A nanobody against a bacterial cupin domain protein

The target, a bacterial cupin type-2 domain-containing protein: MGSLLTDIPSTLPSEIFQDLVKTDNVRIERIISKGHSTSDSDWYDQTEHEWVLVVKGQAKILFEDGMKELHLKEGDYVNISARQRHKVSWTHPTEETIWLAVFYS

The starting binder, a nanobody (VHH): QVQLVESGGGLVQAGGSLRLSCAASGSISSFNYMGWYRQAPGKQRELVAVIFKDGGTSYADSVEGRSTISSDNAKNTVYLQLSSLKPEDTAVYYCNAQRFLGYNRRDREDYWGQGTQVTVSS

The site combines the target's N-terminal loop, including P9 and P13, with a strand carrying I16, F17 and Q18, and a neighboring patch around Y44 and F103. Acidic target residues, among them D7, E15, D19 and E29, are scattered across it. The nanobody engages it with all three CDRs and part of its framework. Numbering is sequential along each chain, without an antibody scheme.

All structures and binding effects here are computed, not measured. Each step mutates the current lead, initially the starting nanobody, and mutations carry forward only where stated.

D54E/S58T, both in CDR2, has essentially no predicted effect on binding. Binder D54 lies against target P13, whereas the longer glutamate finds no lasting partner. Threonine keeps the hydroxyl of S58, its hydrogen bond to the target's T11 backbone and its contact with P9, though it no longer packs against T11. Binder Q98 gains a hydrogen bond to the target's F17 backbone. These small changes may offset one another.

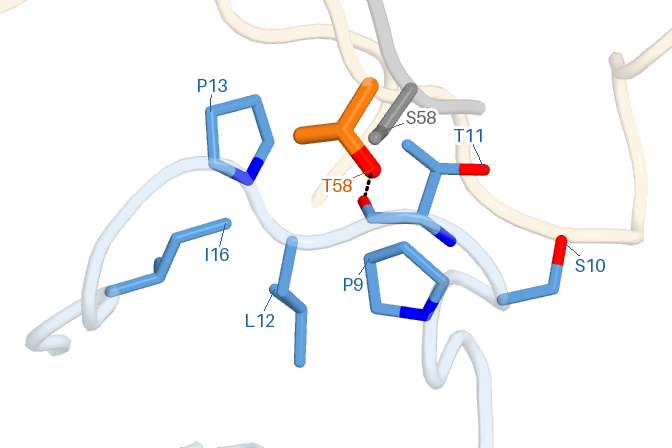
S58T beside target P9, T11 and I16, with the old side chain gray, the new one orange and target residues blue. Dashes in these pictures mark polar contacts in a single prediction; some don't hold up in repeat predictions, and the text doesn't count them.

When F52L is introduced into the current lead, predicted binding is greatly weakened. The CDR2 phenylalanine spreads across target P13, S14 and I16, and with leucine the nanobody cannot be placed reliably. Since leucine is also hydrophobic, the size and flat face of the ring are probably what matter.

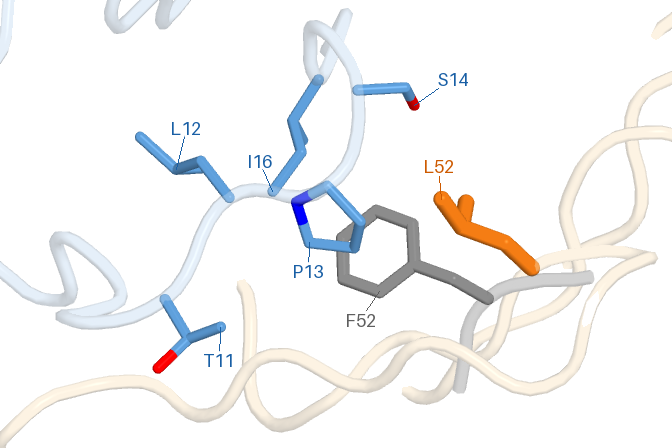
F52L with target P13, S14 and I16.

The N104W/R105I variant is predicted to bind far less tightly than the current lead. In CDR3, N104 rests on target Y44, while R105 pairs with E15 and lies along F17 and Y44. The variant's binding mode is uncertain. Added bulk or the lost ion pair could be responsible, and the two cannot be separated.

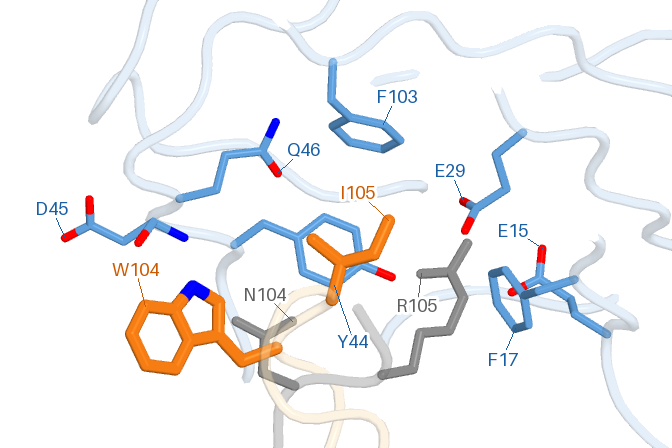
N104W/R105I laid onto the earlier design's pose, with target E15, F17 and Y44.

Should Y33W/F52V be made, recognition of the target is expected to deteriorate sharply. Y33, in CDR1, touches target I16 and hydrogen-bonds to the F17 backbone. Tryptophan lacks its hydroxyl, and valine covers much less than the F52 ring. No dependable complex emerges, consistent with the earlier sensitivity at position 52, though tryptophan may contribute.

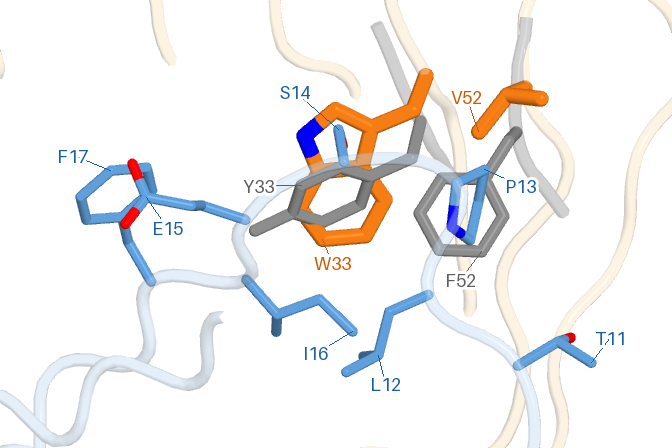
Y33W/F52V near target P13, I16 and F17.

Y103K leaves predicted binding about the same. This CDR3 tyrosine only grazes target D42. Lysine makes fuller contact and is complementary in charge, but forms no salt bridge, suggesting a peripheral position with room for substitution.

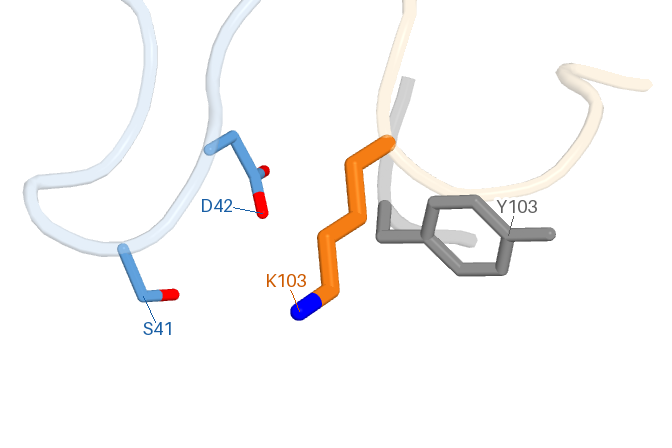
Y103K next to target S41 and D42.

When F52L/D54V/N104V/R106Y is introduced, modelled binding is much weaker. The original binder residues meet target P13, S14 and I16 from CDR2, and Y44 and F103 from CDR3. The variant has no well-defined placement. F52L alone already causes a large loss, so little can be inferred about its companions.

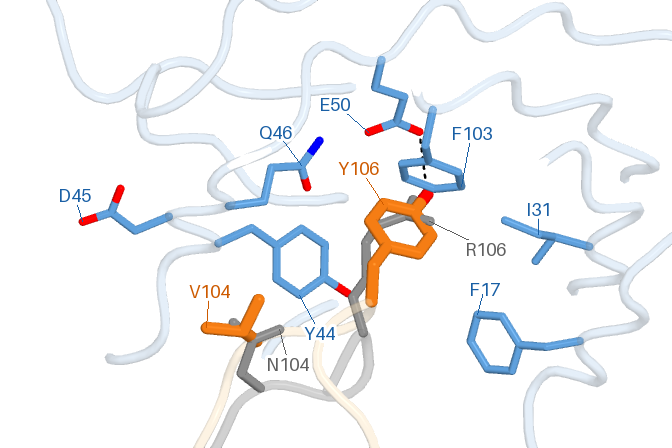
N104V and R106Y with target Y44, Q46 and F103.

The complex with the Y33H/S58T/Y59M/R108K variant is computed to be less tight than that of the current lead. Binder Y59 merely brushes target P9 and S10, and S58T appeared earlier without evident harm. Suspicion therefore falls on the shortened ring at position 33 and on R108, a CDR3 residue that lies against target F17 and forms a salt bridge with E29. Lysine keeps the charge but lacks the flat guanidinium group. The variant's geometry is too uncertain to decide between them.

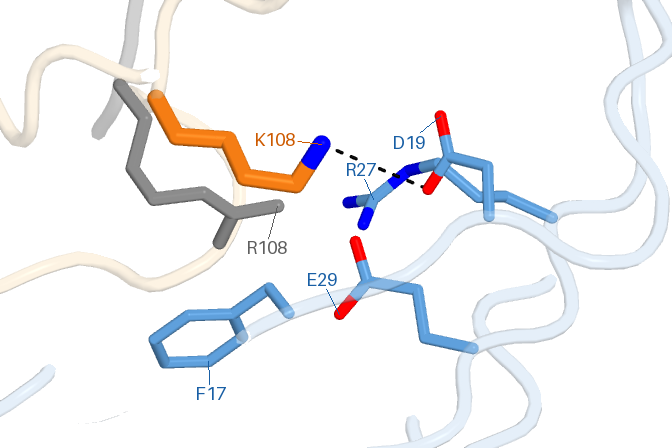
R108K with target F17, D19, R27 and E29.

Should V50W/F52I be made, predicted recognition will fall steeply. Both CDR2 residues contact target I16, and the pair effectively moves an aromatic ring from position 52 to position 50. No trustworthy structure results. Tryptophan may crowd I16, but losing the F52 ring could suffice.

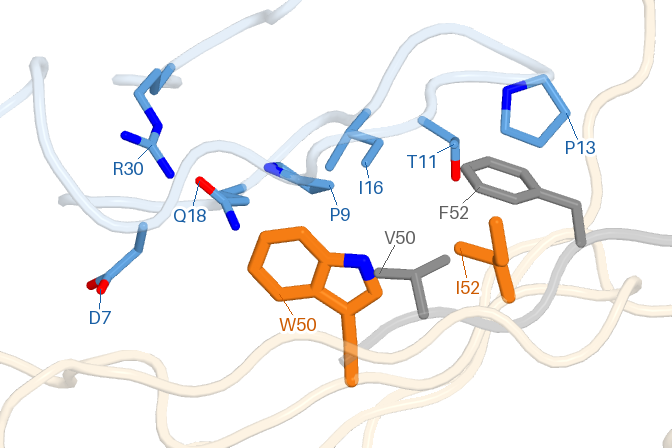
V50W/F52I around target P9, P13 and I16.

R108P is strongly unfavorable in the prediction, and leaves the binding orientation unresolved. Proline can neither pair with target E29 nor extend along F17 as arginine does, and it constrains the CDR3 backbone. Either lost contacts or a distorted loop could explain the result.

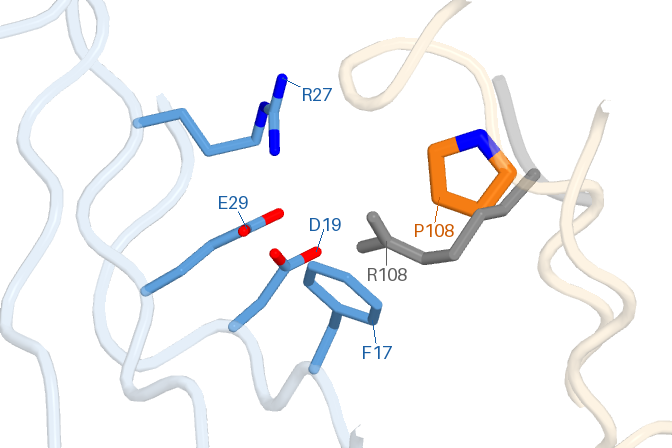
R108P with target F17, R27 and E29.

When R105F is introduced, predicted binding is weakened. An aromatic ring might seem suited to target F17 and Y44, but it gives up the salt bridge to E15, and the model settles on no convincing arrangement. In this loop conformation, the ring apparently does not compensate for the arginine.

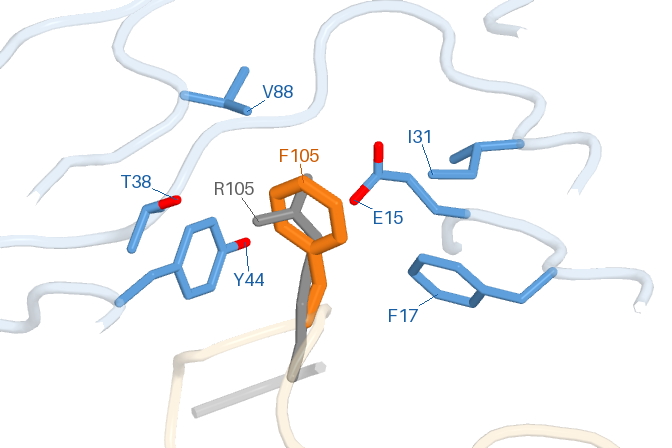
R105F among target E15, F17 and Y44.

The Y33K/Y103L/R105K/R108L variant is expected to bind far less tightly than the current lead. It replaces the tyrosine beside target I16 with a charge, alters the side chains near D42 and E15, and removes the partner of E29. With no credible complex to inspect, the loss cannot be assigned to one mutation.

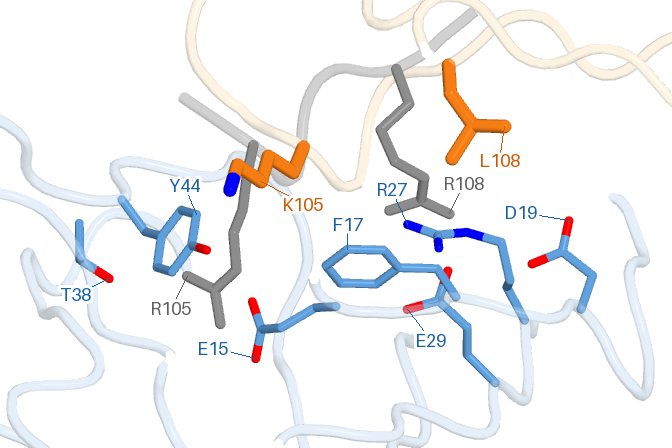
R105K and R108L with target E15, F17 and E29.

Should D54N be made, recognition is predicted to improve greatly, and this variant becomes the current lead. Asparagine gives up the aspartate's contact with target P13 and makes no persistent one of its own. Elsewhere, binder Q98 bonds to the target's F17 backbone, Y33 leaves I16, and D61 approaches the like-charged D7 while E46 stops packing on it. These shifts do not explain so large a gain. Removing a negative charge near an acidic target may help, which would fit the lack of benefit from glutamate.

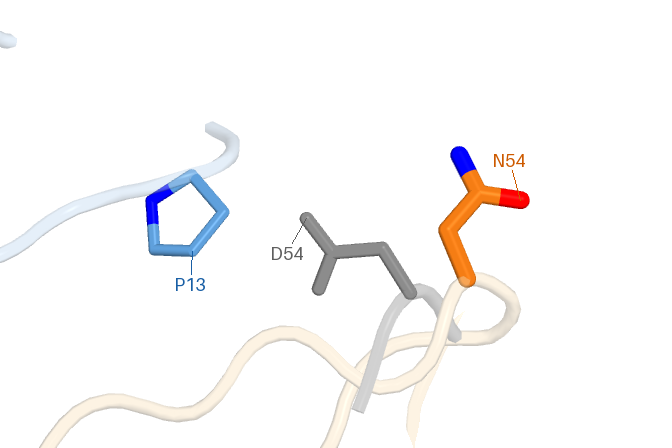
D54N near target P13.

S58T/Y59H/R108Q/D110M is predicted to be strongly unfavorable. Threonine keeps the bond to the target's T11 backbone and adds contact with I16, histidine only skims P9, and methionine settles against F17 and D19. However, binder R108, which in the current lead pairs with both D19 and E29 and lies on F17, becomes a glutamine with just a hydrogen bond to E29. Framework bonds to target M1 also disappear. The lost ion pairs are a plausible cause, though not an isolated one.

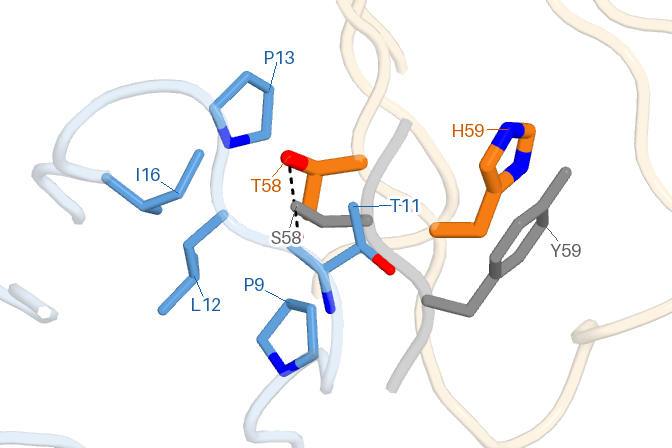
S58T and Y59H with target P9, T11 and I16.

When S58I is introduced, computed binding drops markedly and no reliable placement remains. Serine touches target P9 and hydrogen-bonds to the T11 backbone. Threonine retains that bond, whereas the larger isoleucine cannot form it, suggesting a need for a small hydroxyl-bearing residue.

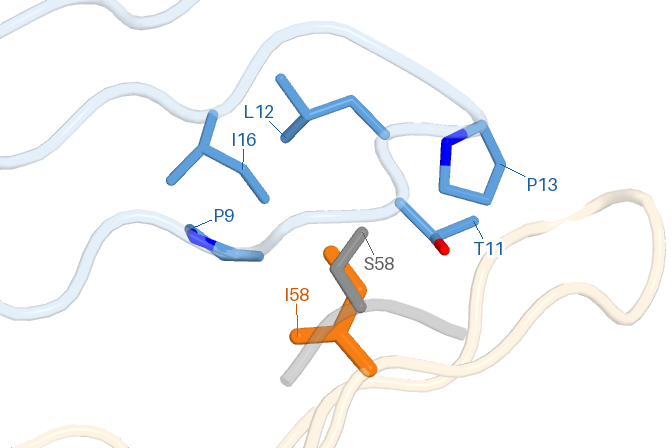
S58I with target P9, T11 and P13.

The Y33M/D110N variant is predicted to bind more tightly than the current lead, and replaces it. Methionine trades the tyrosine's hydrogen bond to the target's F17 backbone for nonpolar contact with that residue. In CDR3, D110 sits close to the like-charged target D19, and asparagine turns that apposition into a hydrogen bond. Framework Q44 also gains packing on target M1. Relief of repulsion is an attractive explanation, but either mutation could supply the gain.

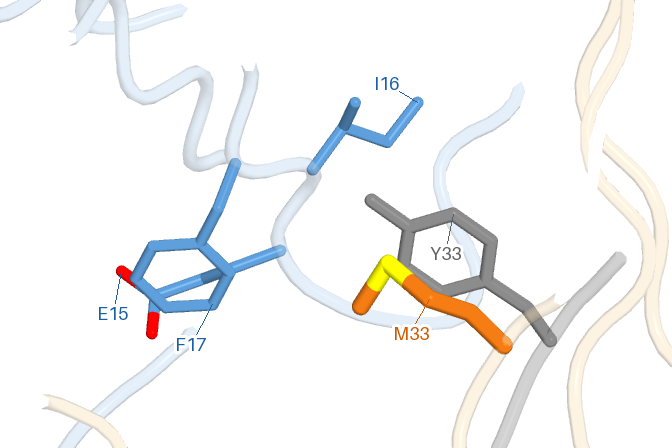
Y33M beside target E15, I16 and F17.

Should Y59V/Y103R/R105P/R106G be made, recognition is expected to improve, and all four carry into the current lead. Valine, like tyrosine, scarcely reaches target P9. Arginine at 103 keeps contact with target D42 and adds a hydrogen bond to the W43 backbone, despite the nearby positive R85. R105 gives up target E15 and F17, and R106 gives up Y44, F103 and a salt bridge to E50. Proline now nestles against target Y44, Q46 and F103, while binder N104 moves from Y44 to D45 and Q46, bonding to the D45 backbone. Proline and flexible glycine probably reshape the loop together, making the two arginines dispensable, although no single mutation can be credited.

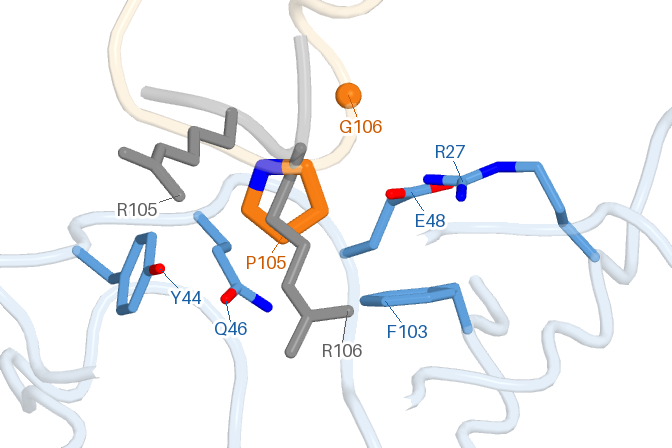
R105P and R106G with target Y44, Q46 and F103, the old binder laid onto the new pose.

F100V is unfavorable for predicted binding. The CDR3 phenylalanine rests against target F17, whereas valine maintains no contact with the target. It is probably too short to replace the packing between the two aromatic residues.

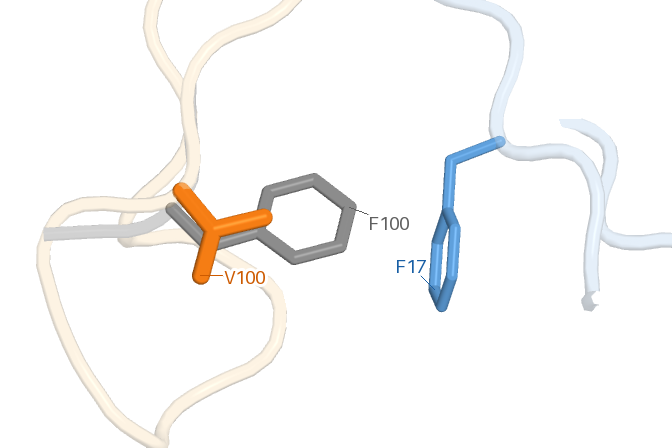
F100V next to target F17.

The best design overall carries Y33M/D54N/Y59V/Y103R/R105P/R106G/D110N. It is predicted to bind far better than the starting nanobody, with a confidently modelled interface.

Its sequence: QVQLVESGGGLVQAGGSLRLSCAASGSISSFNMMGWYRQAPGKQRELVAVIFKNGGTSVADSVEGRSTISSDNAKNTVYLQLSSLKPEDTAVYYCNAQRFLGRNPGDRENYWGQGTQVTVSS

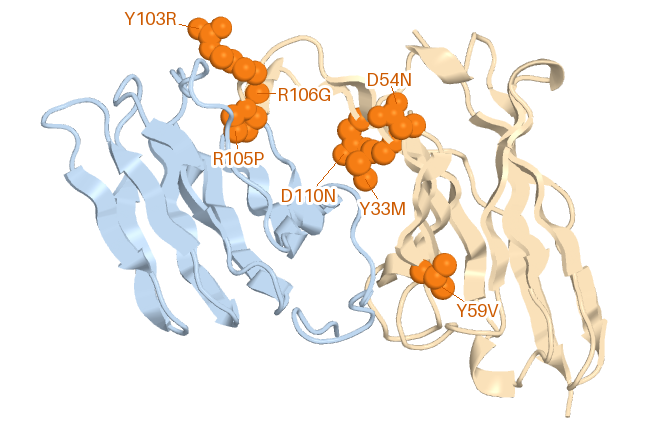
The final complex, with the target pale blue, the binder pale orange and side chains that differ from the start as orange spheres.

The predictions favor a binder that covers the target's P13 to F17 stretch with nonpolar surface. Phenylalanine at binder positions 52 and 100 outperforms the smaller aliphatic residues tried, and V50 and M33 flank target I16 in the final model. Position 58 appears to need a small hydroxyl group for the target's T11 backbone. Arginine is favored at 108, against target F17 and E29, since every variant replacing it fares worse, though only proline was tried alone. The framework adds contacts with the target's N-terminus and Q18.

Around this core, the predictions favor neutral amides over aspartates, clearly at binder position 54 and less certainly at 110, opposite target D19. The target's Y44 and F103 patch is well served by proline at 105, accompanied by R103 and G106. The changes to avoid are shrinking either phenylalanine, placing a bulky nonpolar residue at 58, removing R108, and substituting a large hydrophobic side chain at 105 in the original loop.